Interviewer: An arginine on a target loop sits between two aspartates of an antibody Fv. The target is an EVE domain-containing protein from Mycolicibacterium.

Target sequence: MRIDLDTLGAWVIKCNPAVTELAPMVATGRANSSWCVAENYRTRLMAPGQQVVFWVSAHRQQGIWGAGTVTAAPAPVDGALRVGVCLPLLSRPVTAAELKVVPGLAGIEPLRAPQQSNPSWLHAGEWDLVAPLLSAAR

Starting design: VH: QVQLQQPGADLVRPGVSVKLSCKASGYTFTGYAMNWVKQRPGQGLEWIGMIDPGEGGSRLSQKFKDKATLTVDKSSSTAYMQLSSPTSEDSAVYYCARRDSEHGTLDYWGQGTLVTVSA VL: DIVLTQSPASLTVSLGQRATISCRASKSLIMFGDNDLEWYQQKPGQPPKLLIYRASILQSGIPARFSGSGSRTDFTLTINPVEADDVATYYCQQTYSSPETFGGGTKLEIK

What holds them together?

Designer: That arginine, target R60, forms salt bridges with light D34 and D36. Light M31 and F32 rest against a patch around target W65, while heavy CDR-H2 meets target N16 to V19. Antibody residues are marked heavy or light and numbered sequentially along each chain. All structures and outcomes here are computed, with no measured affinities behind them.

Interviewer: Take heavy A33G, E102D and H103D together. The alanine grazes target A18, the glutamate shares a backbone hydrogen bond with target R60, and the histidine brushes that arginine. What happens?

Designer: Computed binding goes down sharply, and no reliable pose emerges. The swaps may disturb the loop shapes, but none can be blamed alone. The starting design remains the parent, the one we build on.

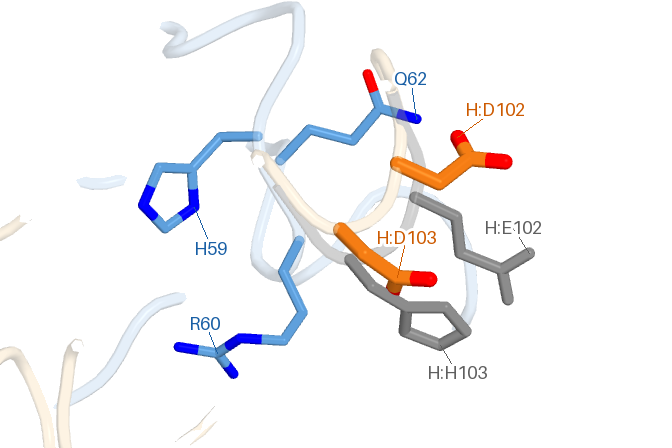
Heavy E102D and H103D near target H59, R60 and Q62, with old side chains gray, new ones orange and target residues blue. Dashes in these pictures mark polar contacts in a single prediction; the text goes by what most predictions agree on, which may be fewer bonds.

Interviewer: What about heavy G57Y, where the glycine just reaches target A18 and V19?

Designer: It is predicted to bind far worse, and the model cannot place it with confidence. There may be no room for a ring, or CDR-H2 may need glycine's flexibility.

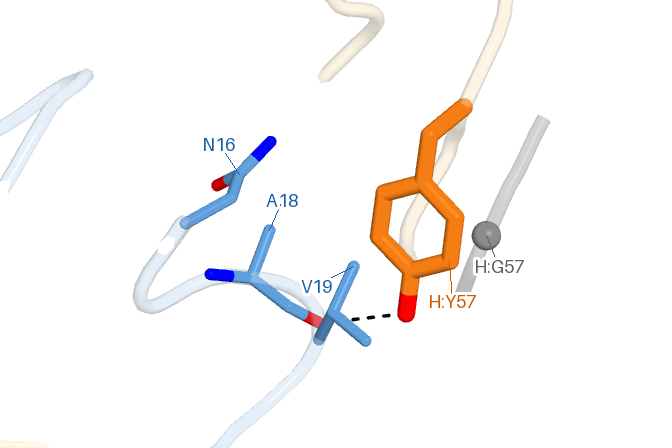
Heavy G57Y beside target N16, A18 and V19.

Interviewer: Light D34S changes one of the aspartates paired with target R60. How does it fare?

Designer: A large predicted loss, with no dependable pose. Serine is neutral and shorter, so it probably cannot stand in for the salt bridge.

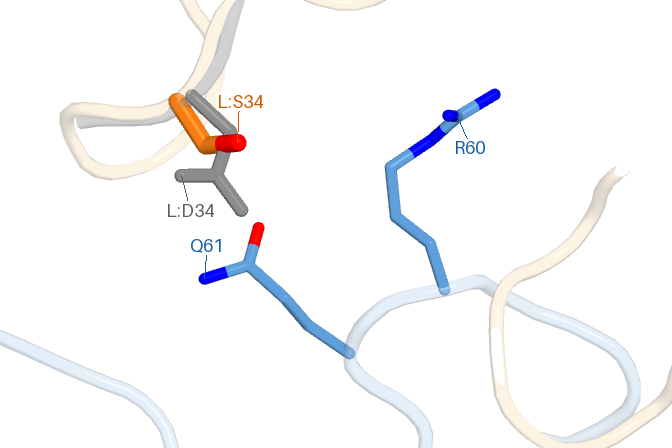
Light D34S with target R60 and Q61.

Interviewer: And heavy G104N, at a CDR-H3 position without lasting target contact?

Designer: That variant is predicted to bind better and becomes the parent. The asparagine makes no lasting contact either. Elsewhere, heavy R59 picks up target T20 and light F32 lets go of target L89. Replacing glycine may steady the loop, though the contacts offer no clear explanation.

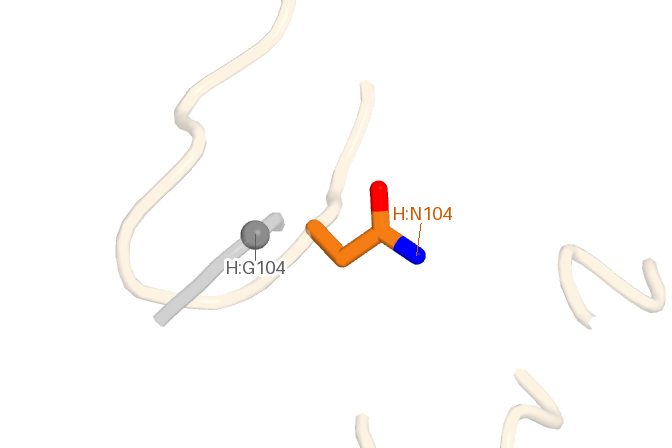
Heavy G104N, with no target residue near enough to draw.

Interviewer: Heavy E102 now only skims target R60. What does E102S do?

Designer: Computed binding goes up, and the swap is kept. Serine skims the arginine too, so contacts don't account for the gain. A negative charge seems unnecessary here.

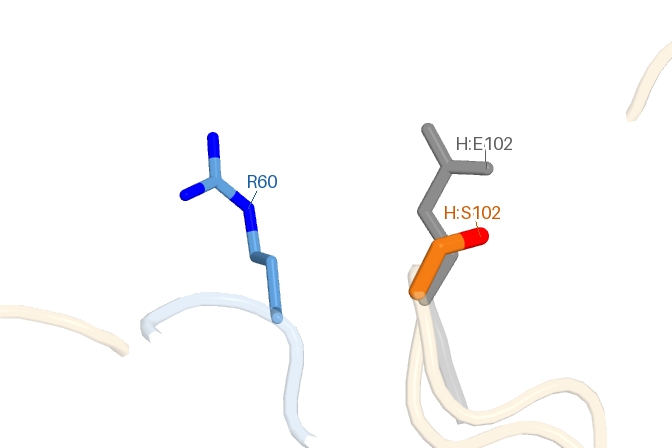
Heavy E102S next to target R60.

Interviewer: Consider heavy E55K, S58N and S101H. On the target, the glutamate hydrogen-bonds to N16 and touches V19, the first serine grazes A18 and V19, and the second rests on A58 and bonds backbone to backbone with R60.

Designer: Predicted binding is about level, so the parent stays. The lysine turns to target Q115, bonding to its backbone, while the other two positions keep their contacts. One hydrogen bond may simply replace another.

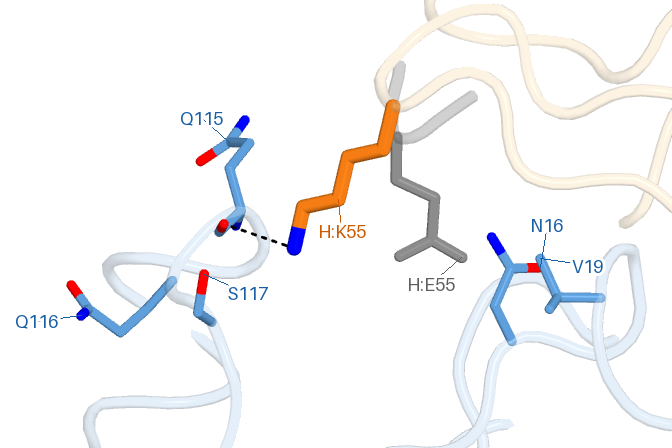
Heavy E55K among target N16, V19 and Q115.

Interviewer: What of heavy G54A and S101R with light Y96V? The glycine brushes target Q115, the serine meets target A58 and R60, and the tyrosine lies against target A23.

Designer: This variant is much less likely to bind, by the model, and its placement is uncertain. An added arginine could repel target R60, or valine could fall short of target A23, but the effects can't be separated.

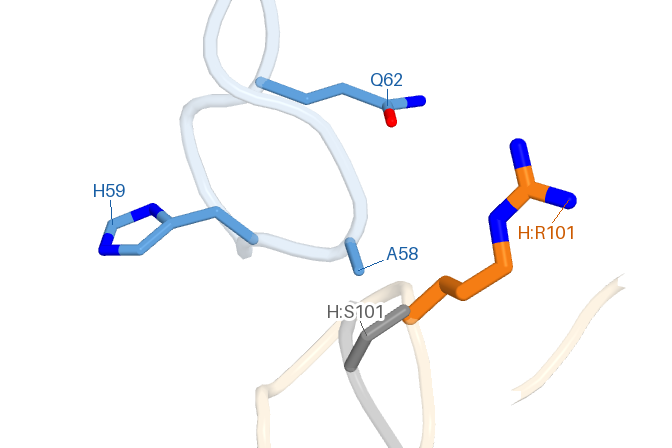
Heavy S101R near target A58, H59 and Q62.

Interviewer: Suppose heavy E55K comes with heavy R99L and H103T. The glutamate contacts target N16 and V19, and the other two have no regular target partner.

Designer: A predicted gain, and all three enter the parent. The lysine again reaches target Q115, and the threonine's backbone bonds to target R60. Heavy N104 now lies against that arginine, hydrogen-bonding to its backbone and to target H59, while light F32 loses a backbone bond to target Q61. CDR-H3 may be better seated, though no single swap can take the credit.

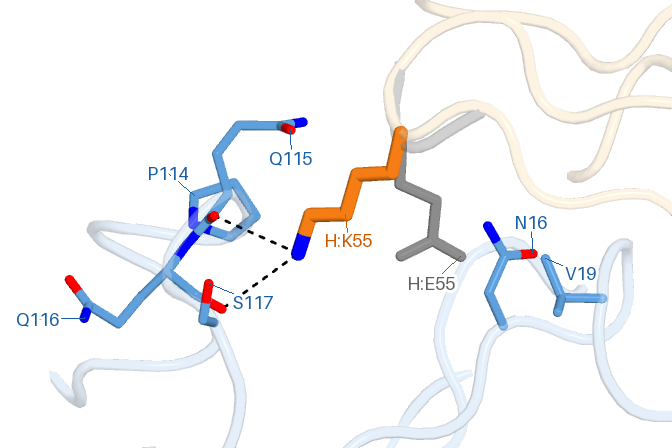
Heavy E55K with target N16, V19 and P114 to S117.

Interviewer: Light F32 nestles against target W65, S91, R92 and P93. What happens with F32L?

Designer: Computed binding goes down steeply. Leucine retains only target W65 and P93. Heavy N104 also loses its hydrogen bonds, and light M31 its backbone bond to target Q61. The flat ring probably fills this patch in a way that supports the neighboring contacts.

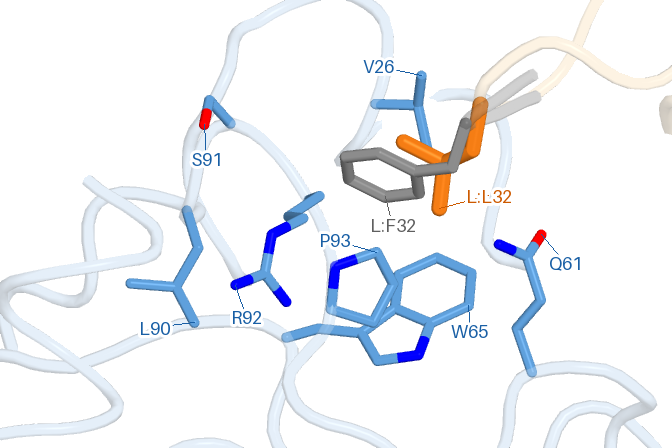
Light F32L beside target W65, S91, R92 and P93.

Interviewer: And light F32Y, at that same patch?

Designer: There is no real predicted change, so phenylalanine stays. Tyrosine keeps the packing and adds a hydrogen bond to the backbone of target L90. That bond may only repay the cost of taking a hydroxyl out of water.

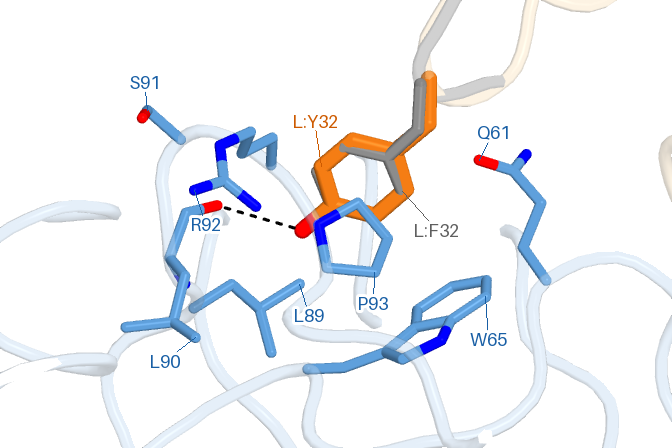
Light F32Y with target W65 and L89 to P93.

Interviewer: How about heavy D52M, S101H and S102T? The aspartate hydrogen-bonds to target N16, the first serine meets target A58 and R60, and the second skims that arginine.

Designer: They bring a large predicted loss, leaving no trustworthy pose. I suspect the methionine, which cannot reproduce aspartate's hydrogen bond, but this variant doesn't isolate it.

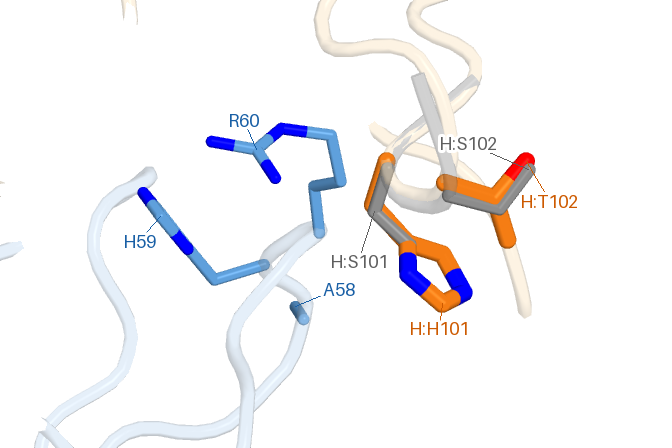
Heavy S101H and S102T near target A58, H59 and R60.

Interviewer: Heavy D52T changes just that partner of target N16. What follows?

Designer: It is predicted to bind far worse, and no convincing complex forms. Threonine can hydrogen-bond, so the position likely depends on aspartate's particular geometry or charge.

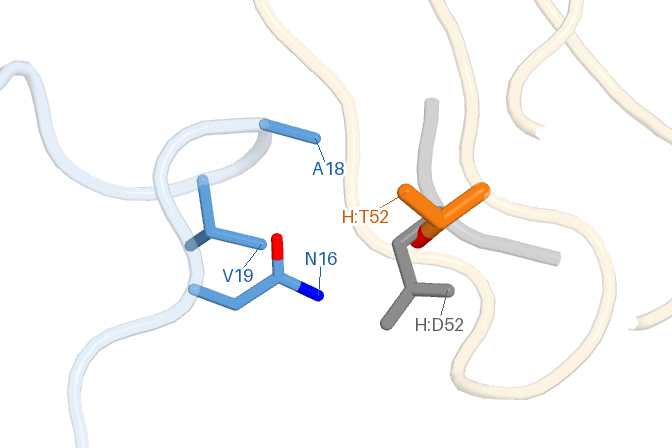
Heavy D52T beside target N16, A18 and V19.

Interviewer: What does heavy S101H do alone, where serine meets target A58 and R60?

Designer: Computed binding holds about steady, and the parent is unchanged. Histidine makes the same contacts, presumably because the hydrogen bond uses only backbone atoms.

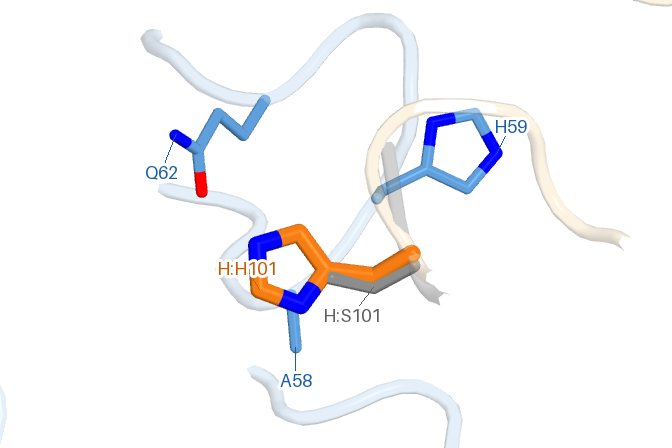
Heavy S101H with target A58, H59 and Q62.

Interviewer: And light F32S, replacing the ring that lies against target W65 and S91 to P93?

Designer: By the model, binding is far less likely, and the pose is unresolved. A small polar side chain probably leaves the patch unfilled. Together with leucine and tyrosine, this points to a need for an aromatic ring.

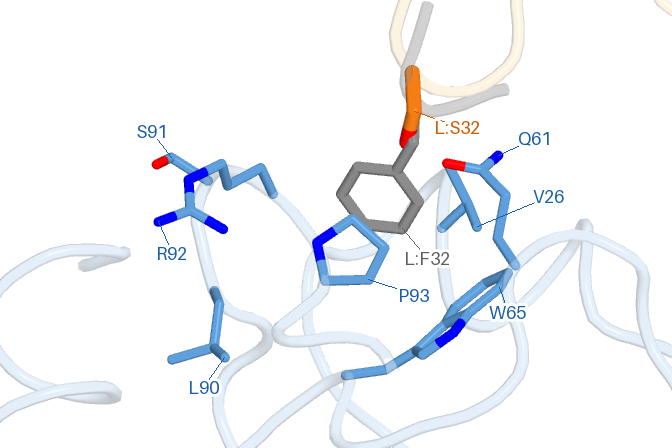
Light F32S, laid onto the parent's pose, near target W65, S91, R92 and P93.

Interviewer: Take heavy K55E and N104G with light S98D. The lysine bonds to target Q115, the asparagine to target H59 and R60, and the serine, through its backbone, to target E21.

Designer: The predicted loss is large, and the antibody sits differently. The glutamate touches target P114, the glycine's backbone bonds to target R60, and the aspartate only grazes target P17 and A18. Repulsion between that aspartate and target E21 is plausible, but the two reversions could matter as well.

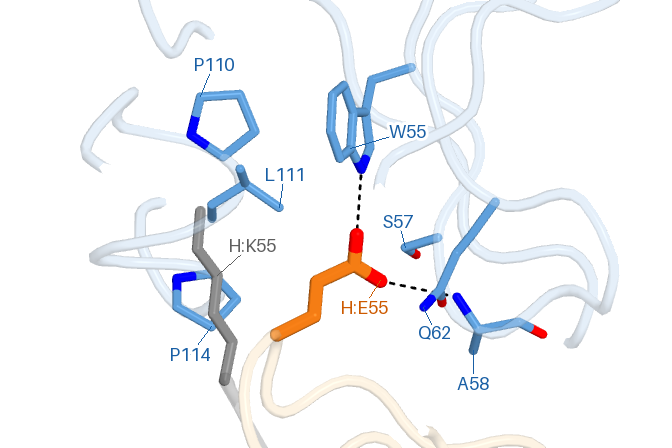
Heavy K55E, with the parent laid onto the variant's pose, near target W55, P110, L111 and P114.

Interviewer: What about heavy G54A, S58N and S101H? The glycine now has no persistent contact, the first serine grazes target A18 and V19, and the second meets target A58 and R60.

Designer: It is predicted to bind about as well as the parent, which stays. Alanine brushes target Q115 and the other two keep their contacts. This tolerance suggests that heavy S101R or light Y96V mattered more in the earlier variant carrying heavy G54A.

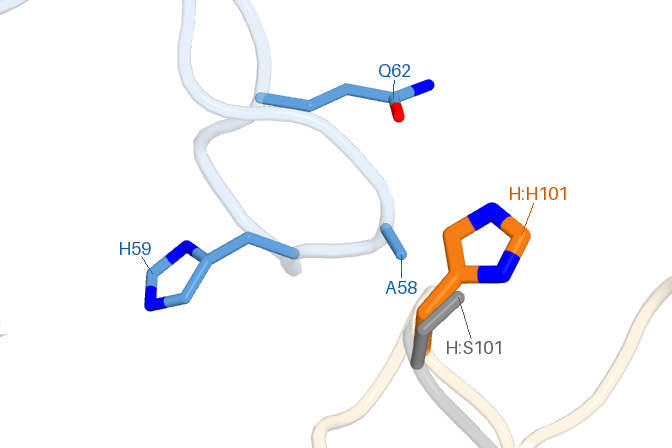
Heavy S101H beside target A58, H59 and Q62.

Interviewer: Which design comes out best overall?

Designer: The one carrying heavy E55K, R99L, E102S, H103T and G104N, with the light chain unchanged. It is predicted to bind far better than the start, and its interface is modelled with confidence.

Final design: VH: QVQLQQPGADLVRPGVSVKLSCKASGYTFTGYAMNWVKQRPGQGLEWIGMIDPGKGGSRLSQKFKDKATLTVDKSSSTAYMQLSSPTSEDSAVYYCARLDSSTNTLDYWGQGTLVTVSA VL: DIVLTQSPASLTVSLGQRATISCRASKSLIMFGDNDLEWYQQKPGQPPKLLIYRASILQSGIPARFSGSGSRTDFTLTINPVEADDVATYYCQQTYSSPETFGGGTKLEIK

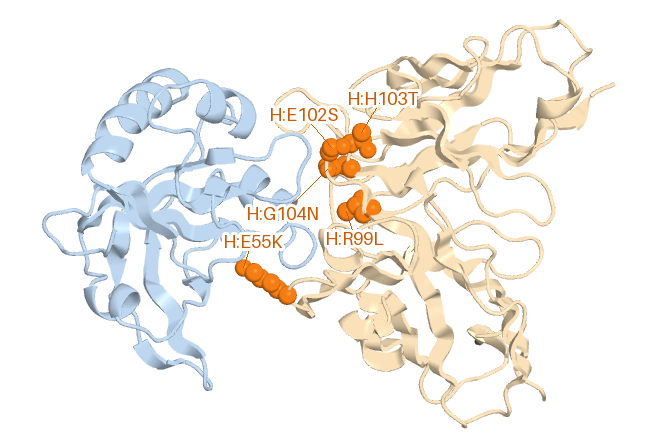
The final complex, target pale blue and antibody pale orange, with side chains that differ from the start as orange spheres.

Interviewer: So what does this target want from a binder?

Designer: The predictions favor acidic side chains around target R60: light D34, supported by light D36 and E38. At the target W65 patch they favor an aromatic ring at light 32, either phenylalanine or tyrosine, beside hydrophobic light M31. Along target N16 to V19, they favor aspartate at heavy 52 and glycine at heavy 57, with heavy M50 and R59 supplying packing.

In the best model, CDR-H3 grips target H59 and R60 through backbone bonds and the neutral, polar heavy N104, while heavy K55 reaches target Q115. Heavy 101 accepts serine or histidine.

They argue against neutralizing light D34, removing the ring at light 32, replacing heavy D52 or putting bulk at heavy 57. Arginine at heavy 101, valine at light 96 and aspartate at light 98 also merit caution, though each appears only alongside other swaps.